Engineer: The target is a putative restriction endonuclease domain-containing protein from Eubacteriales: MAIPQKQIYTEIDYYTLPEDVRAELIDGQIYYQTAPSRIHQKILGKIHQKIANYIDLKAGLCEVYPSPFAVKLWEERTTIVEPDISVICDPNKLTERGCTGAPDWIIEIISPGNSSHDYVRKLNLYAGAGVREYWIVNPINRTVLVYYLEESKFEVSSYTFQDKIKVNIYDDFWINFMEINP

The starting design is a 73-residue minibinder: MKEILEEIIKIAEELTDITEKAEEKFSDYVEATFGKEVWADDENESTLIANSFLDIALDLNTIKMKAENLLKQ

The two are predicted to dock like this:
Amino acid sequence: MAIPQKQIYTEIDYYTLPEDVRAELIDGQIYYQTAPSRIHQKILGKIHQKIANYIDLKAGLCEVYPSPFAVKLWEERTTIVEPDISVICDPNKLTERGCTGAPDWIIEIISPGNSSHDYVRKLNLYAGAGVREYWIVNPINRTVLVYYLEESKFEVSSYTFQDKIKVNIYDDFWINFMEINP
Amino acid sequence: MKEILEEIIKIAEELTDITEKAEEKFSDYVEATFGKEVWADDENESTLIANSFLDIALDLNTIKMKAENLLKQ
Repeated sequence: MAIPQKQIYTEIDYYTLPEDVRAELIDGQIYYQTAPSRIHQKILGKIHQKIANYIDLKAGLCEVYPSPFAVKLWEERTTIVEPDISVICDPNKLTERGCTGAPDWIIEIISPGNSSHDYVRKLNLYAGAGVREYWIVNPINRTVLVYYLEESKFEVSSYTFQDKIKVNIYDDFWINFMEINP
Repeated sequence: MKEILEEIIKIAEELTDITEKAEEKFSDYVEATFGKEVWADDENESTLIANSFLDIALDLNTIKMKAENLLKQ
């Protein structure tokens, strides 16, 4: 029986990684990311555009950021993630390096070859950090899982790419996934 | 009800560990047999099977999280 050897990494270690290395720091461990596919980038760009347009129309305080964008979920816990899309509505959380504290809404787009348990770990991290809404967009089976986590809720709804999907944190915003990747 | 919920959480955790090991073995088999580039093909049977492991992991987590929320009540 082998006990995994753990080297504990810090925030400084994360920020001193080579510029061409993409990684996340989760509870002191570095998780390297592969380059996204063209389809992943297309879906990310289209979703980001829909959100940015809504935010511009609403004239609110929210800002939306595509990856790479560093989100330090806690001040004292060694966890820095790089979600595909982050929506932050509290400007006090925005820093020169990214975001400190939980975004209001995180969207992750599935990439084949990543461990499924990484997505479950992130769901639990985001719920614990106070993320209000979390979407898992799966282009492989063309589904969208929407987790509404606000106020200790754990509400999950399943949609397909044929649906208009209500964004729970807003009163009047839907994303029509037929327009994202028909 | 509390004891039943705790048992459900424990079972979900055990099943999560089992499926994680199975997913790792499947991924190792696919990469050794077909190479890592197979993952770029969203319609490949290996990719579809790998996606089923994700569905299982998310469902088990949903069972666990909902049972934990009921314990808080």

Where do they meet?

Analyst: The site spans the target's helix around Ser116 to Asn124, strands carrying Ile136 and Phe154, and loops carrying Pro112 and Ile140. The binder's third helix lies across it, with further contacts from the first and second helices. All structures and outcomes here are computational predictions, presumably reasonable guesses but not measured results.

Engineer: What does Asp42Tyr do, in a binder loop?

Analyst: It scores far above the starting design and becomes the parent. Aspartate only grazes the target's Pro112 and Ile140. Tyrosine lies against both, reaches Ile39 and Pro139, and hydrogen-bonds to Ser37. A ring with a polar tip probably suits this largely nonpolar patch better than a short, charged side chain.

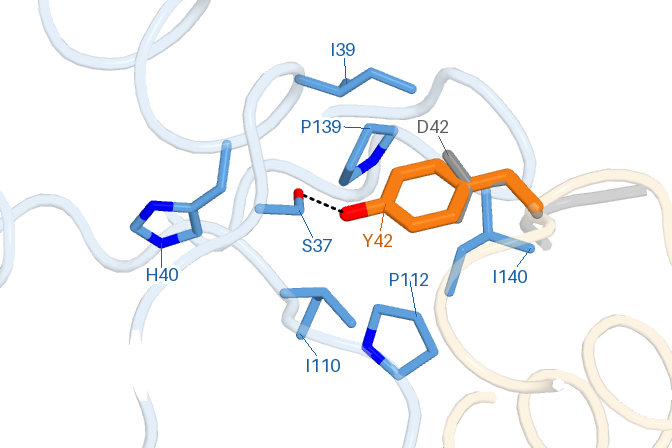
Asp42Tyr near the target's Ser37, Ile39, Pro112, Pro139 and Ile140, with the old side chain gray, the new one orange and target residues blue. Each close-up shows one of several predicted models, with close polar atoms joined by dashes; the text follows the consensus of the predictions, so the two can differ.

Engineer: And Glu20Ala, in the first helix?

Analyst: It scores level with the parent, which stays. Glutamate rests against the target's His117 and hydrogen-bonds to it, while alanine makes no lasting contact. That interaction seems dispensable, perhaps because water competes for it.

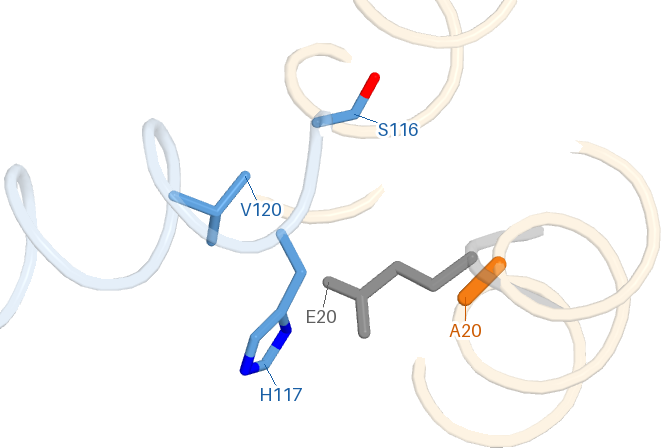
Glu20Ala beside the target's Ser116, His117 and Val120.

Engineer: How does Asn61Val fare, in the third helix?

Analyst: By the model it is about as likely to bind, so it is not kept. Valine retains contact with the target's Val120 and trades a hydrogen bond to Asn124 for contact with Leu123. The polar loss and nonpolar gain may cancel.

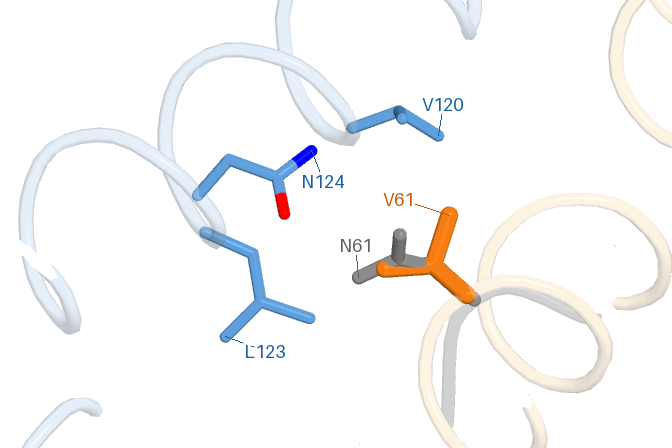
Asn61Val with the target's Val120, Leu123 and Asn124.

Engineer: What about Thr47Phe, earlier in that helix?

Analyst: That variant falls far below the parent. Phenylalanine meets the same target residues as threonine, Pro112 and Ile140, but the binder's Tyr42 loses its hold on Ser37 and Pro112, and its Trp39 leaves Gly113. The large ring probably crowds its neighbours out of position.

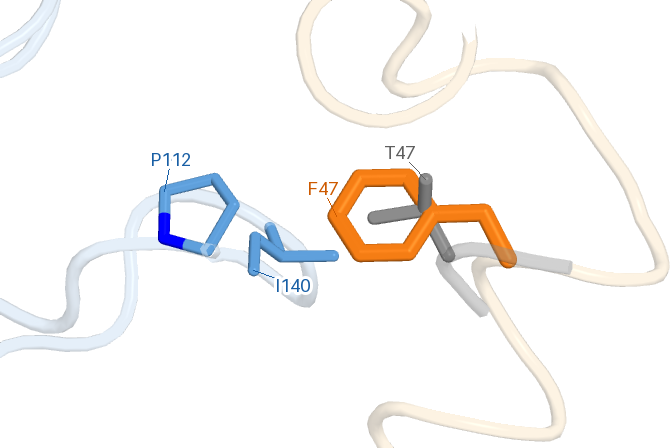
Thr47Phe beside the target's Pro112 and Ile140.

Engineer: Back in the loop, what does Tyr42Ser do?

Analyst: The model makes it less likely to bind than the parent. Serine just brushes the target's Ile140, giving up the ring's broad contact and the bond to Ser37. It has a hydroxyl too, but apparently lacks the reach to use it.

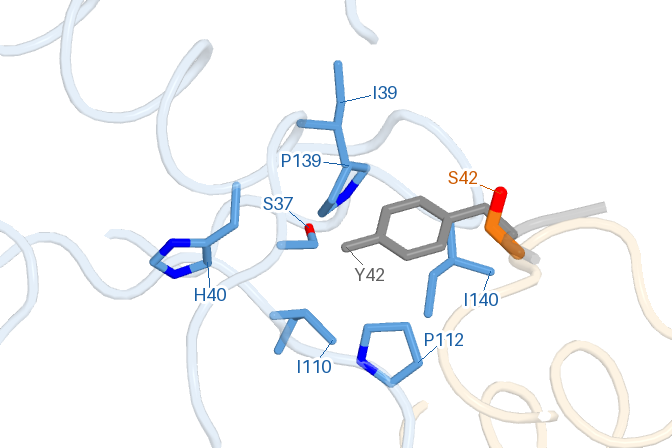
Tyr42Ser with the target's Ser37, Ile39, Pro112, Pro139 and Ile140.

Engineer: And Leu54Ser, in the third helix?

Analyst: It scores below the parent. Leucine nestles among the target's Ile110, Ser116 and Tyr119, whereas serine loses Ile110 and only skims the other two. This likely leaves a poorly filled space in the middle of the interface.

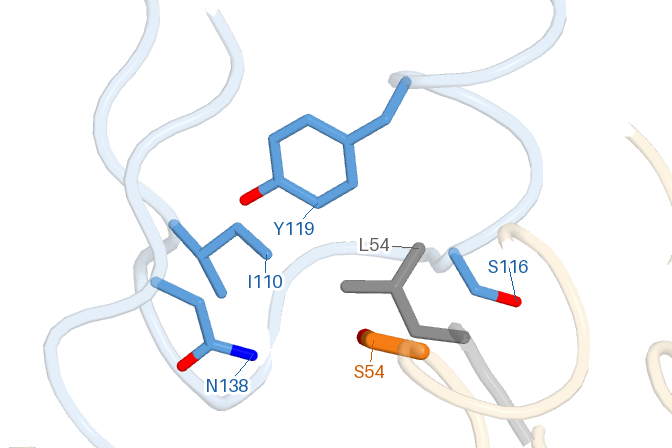
Leu54Ser among the target's Ile110, Ser116 and Tyr119.

Engineer: How does Tyr42Thr compare?

Analyst: This variant is less likely to bind than the parent, by the model. Threonine does sit against the target's Ile140, but misses Ser37, Ile39, Pro112 and Pro139. One methyl group more than serine seems no substitute for a ring.

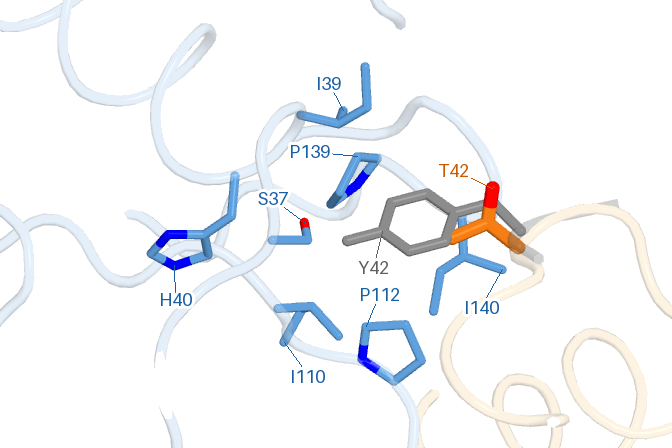
Tyr42Thr near the target's Ser37, Ile39, Pro112, Pro139 and Ile140.

Engineer: What happens with Lys66Asn, late in the third helix?

Analyst: The score hardly moves, and the parent stands. Lysine lies along the target's Phe154, which the shorter asparagine scarcely reaches. The binder's Thr62 also loses its contacts with Tyr147 and Val156, so none of these appears essential.

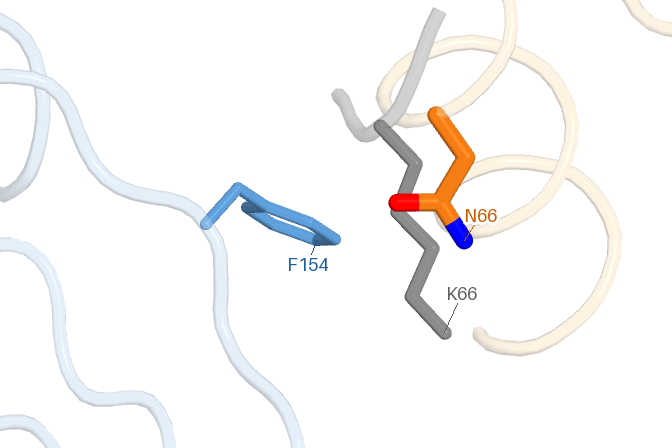
Lys66Asn next to the target's Phe154.

Engineer: And Thr47Leu?

Analyst: It scores about the same as the parent and is not adopted. Leucine contacts the target's Pro112 and Ile140 as threonine does, and the binder's Tyr42 keeps its partners. There seems to be room for a moderate aliphatic side chain, though not for phenylalanine's rigid ring.

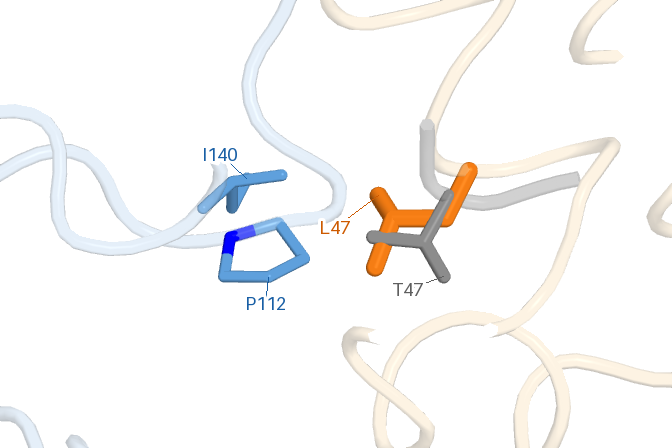
Thr47Leu against the target's Pro112 and Ile140.

Engineer: What about Leu58Glu, midway along the third helix?

Analyst: By the model, it is far less likely to bind. Leucine sits against the target's Ile136 and Leu145. With glutamate, the binder cannot be placed reliably, so its new contacts are unknown. The probable cause is the cost of burying a charge against hydrophobic side chains.

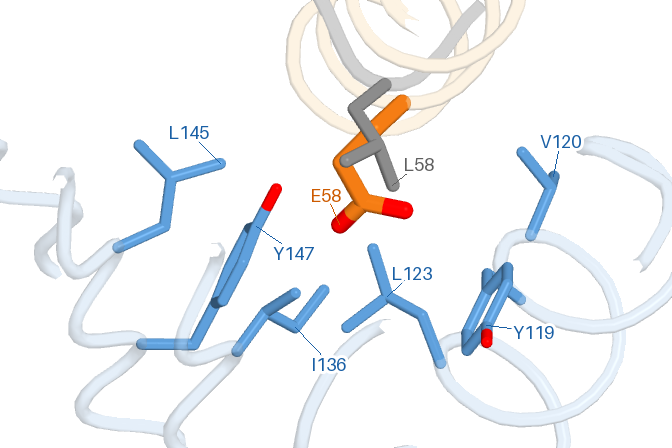
Leu58Glu, overlaid on the parent's pose, near the target's Val120, Ile136 and Leu145.

Engineer: How does Leu54His do?

Analyst: It lands far below the parent. Histidine keeps the target's Ser116 and Tyr119, touches Pro112 and hydrogen-bonds to the backbone of Asn114, but loses Ile110. Serine loses Ile110 too, which suggests that this spot needs nonpolar filling and that a new hydrogen bond cannot replace it.

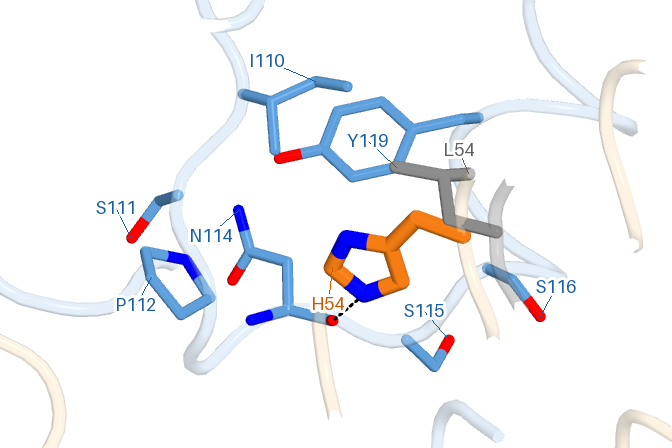
Leu54His among the target's Ile110, Pro112, Asn114, Ser116 and Tyr119.

Engineer: And Asn69Phe, near the binder's C-terminus?

Analyst: The model rates it more likely to bind, and it becomes the parent, with Tyr42 retained. Asparagine hardly reaches the target's Phe154, while phenylalanine lies against Ser152, Lys153 and Phe154. The ring plausibly extends the interface by covering an exposed aromatic surface.

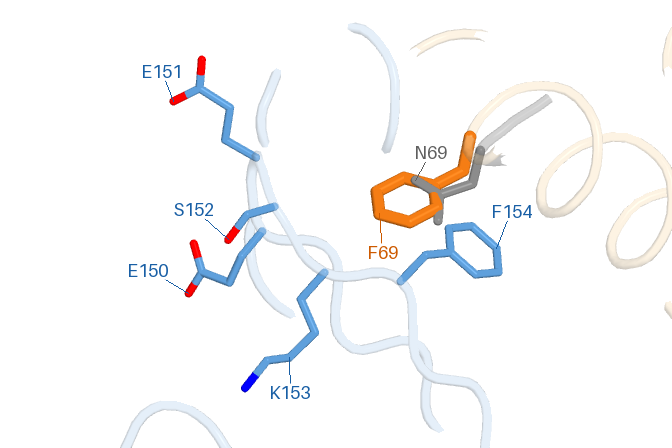
Asn69Phe beside the target's Ser152, Lys153 and Phe154.

Engineer: What does Glu20Thr do?

Analyst: It scores above the parent and is carried forward with Tyr42 and Phe69. Threonine gives up the hydrogen bond to the target's His117 but rests against both His117 and Ser116. Elsewhere, the binder's Thr16 and Leu58 gain contact with Val120, and its Lys64 bonds to Asn124. A compact side chain may let the helices settle closer while keeping contact that alanine, on an earlier parent, does not make.

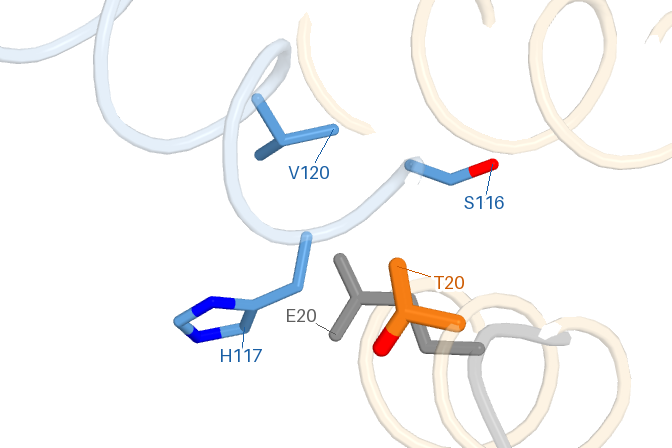
Glu20Thr with the target's Ser116, His117 and Val120.

Engineer: What about Met65Tyr, in the third helix?

Analyst: That makes the design much less likely to bind, by the model. Methionine bridges the target's Leu123 and Phe154. Tyrosine keeps Phe154 but loses Leu123 and hydrogen-bonds to Asn124, while the binder's Lys64 loses its own bond to that residue. A flexible nonpolar chain probably fits this gap better than a stiff ring.

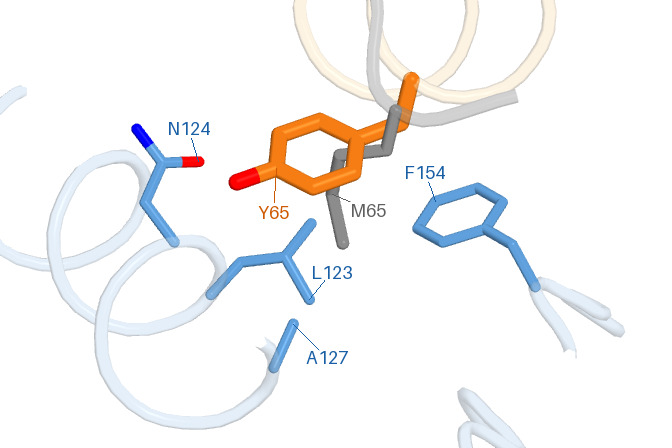
Met65Tyr near the target's Leu123, Asn124 and Phe154.

Engineer: And Asp55Gln, in the same helix?

Analyst: It scores on a par with the parent, which is retained. Both side chains hydrogen-bond to the target's Asn141, so the negative charge appears unnecessary.

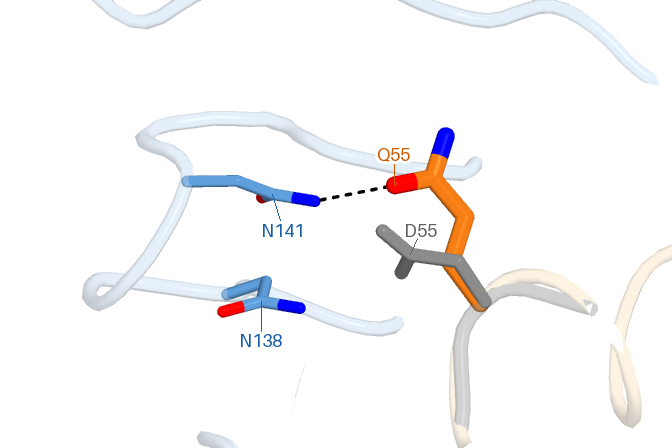
Asp55Gln beside the target's Asn138 and Asn141.

Engineer: How does Phe69Val fare?

Analyst: Its score is far below the parent's. Valine loses the target's Ser152 and Lys153 and only grazes Phe154, and the binder's Thr16 and Leu58 lose contact with Val120. Being hydrophobic seems insufficient here: like asparagine, valine lacks the ring's reach.

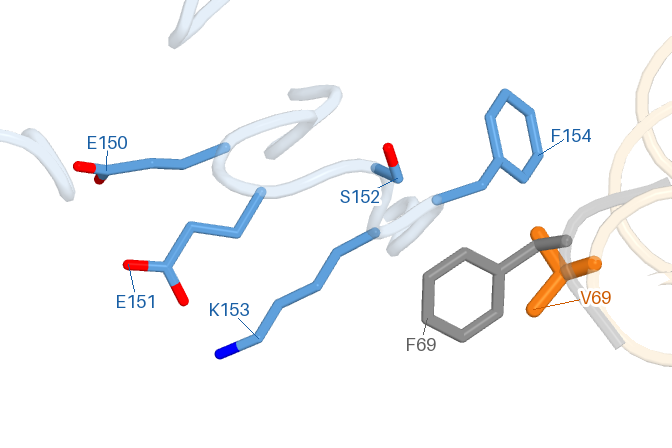
Phe69Val with the target's Ser152, Lys153 and Phe154.

Engineer: What about Asn51His, in the third helix?

Analyst: It is less likely to bind than the parent, by the model. Histidine keeps the target's Ile140 and adds Pro112, but drops the hydrogen bond to Asn138. The binder's Thr47 loses Pro112 and its Tyr42 loses Ser37, suggesting that the bulkier ring disturbs its neighbours.

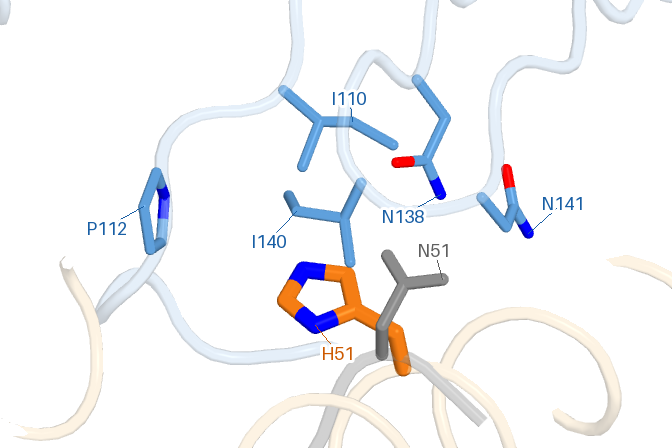
Asn51His near the target's Pro112, Asn138 and Ile140.

Engineer: Which design comes out best overall?

Analyst: The one carrying Glu20Thr/Asp42Tyr/Asn69Phe, which scores far above the start and has a confidently predicted interface: MKEILEEIIKIAEELTDITTKAEEKFSDYVEATFGKEVWADYENESTLIANSFLDIALDLNTIKMKAEFLLKQ

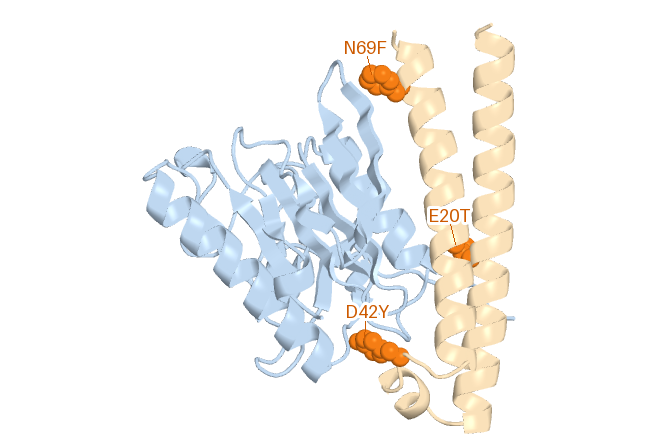
The whole final complex, with the target pale blue, the binder pale orange and side chains that differ from the start as orange spheres.

Engineer: So what does this target want from a binder?

Analyst: The predictions favor a nonpolar centre with an aromatic ring on each flank. In the centre, the binder's Leu54 meets the target's Ile110 and Tyr119, Leu58 meets Ile136 and Leu145, and Met65 spans Leu123 and Phe154. On the flanks, the binder's Tyr42 covers the target's Pro112 and Ile140 patch and bonds to Ser37, while Phe69 covers Ser152 to Phe154. A compact threonine is favored at binder position 20, and asparagine at 51, where it bonds to the target's Asn138.

Binder positions 55, 61 and 66 tolerate the alternatives tried, and 47 accepts threonine or leucine. The predictions disfavor polar or charged replacements for the central leucines, small side chains at 42 or 69, and rings at 47, 51 or 65. An added hydrogen bond does not appear to make up for lost nonpolar fit in the centre.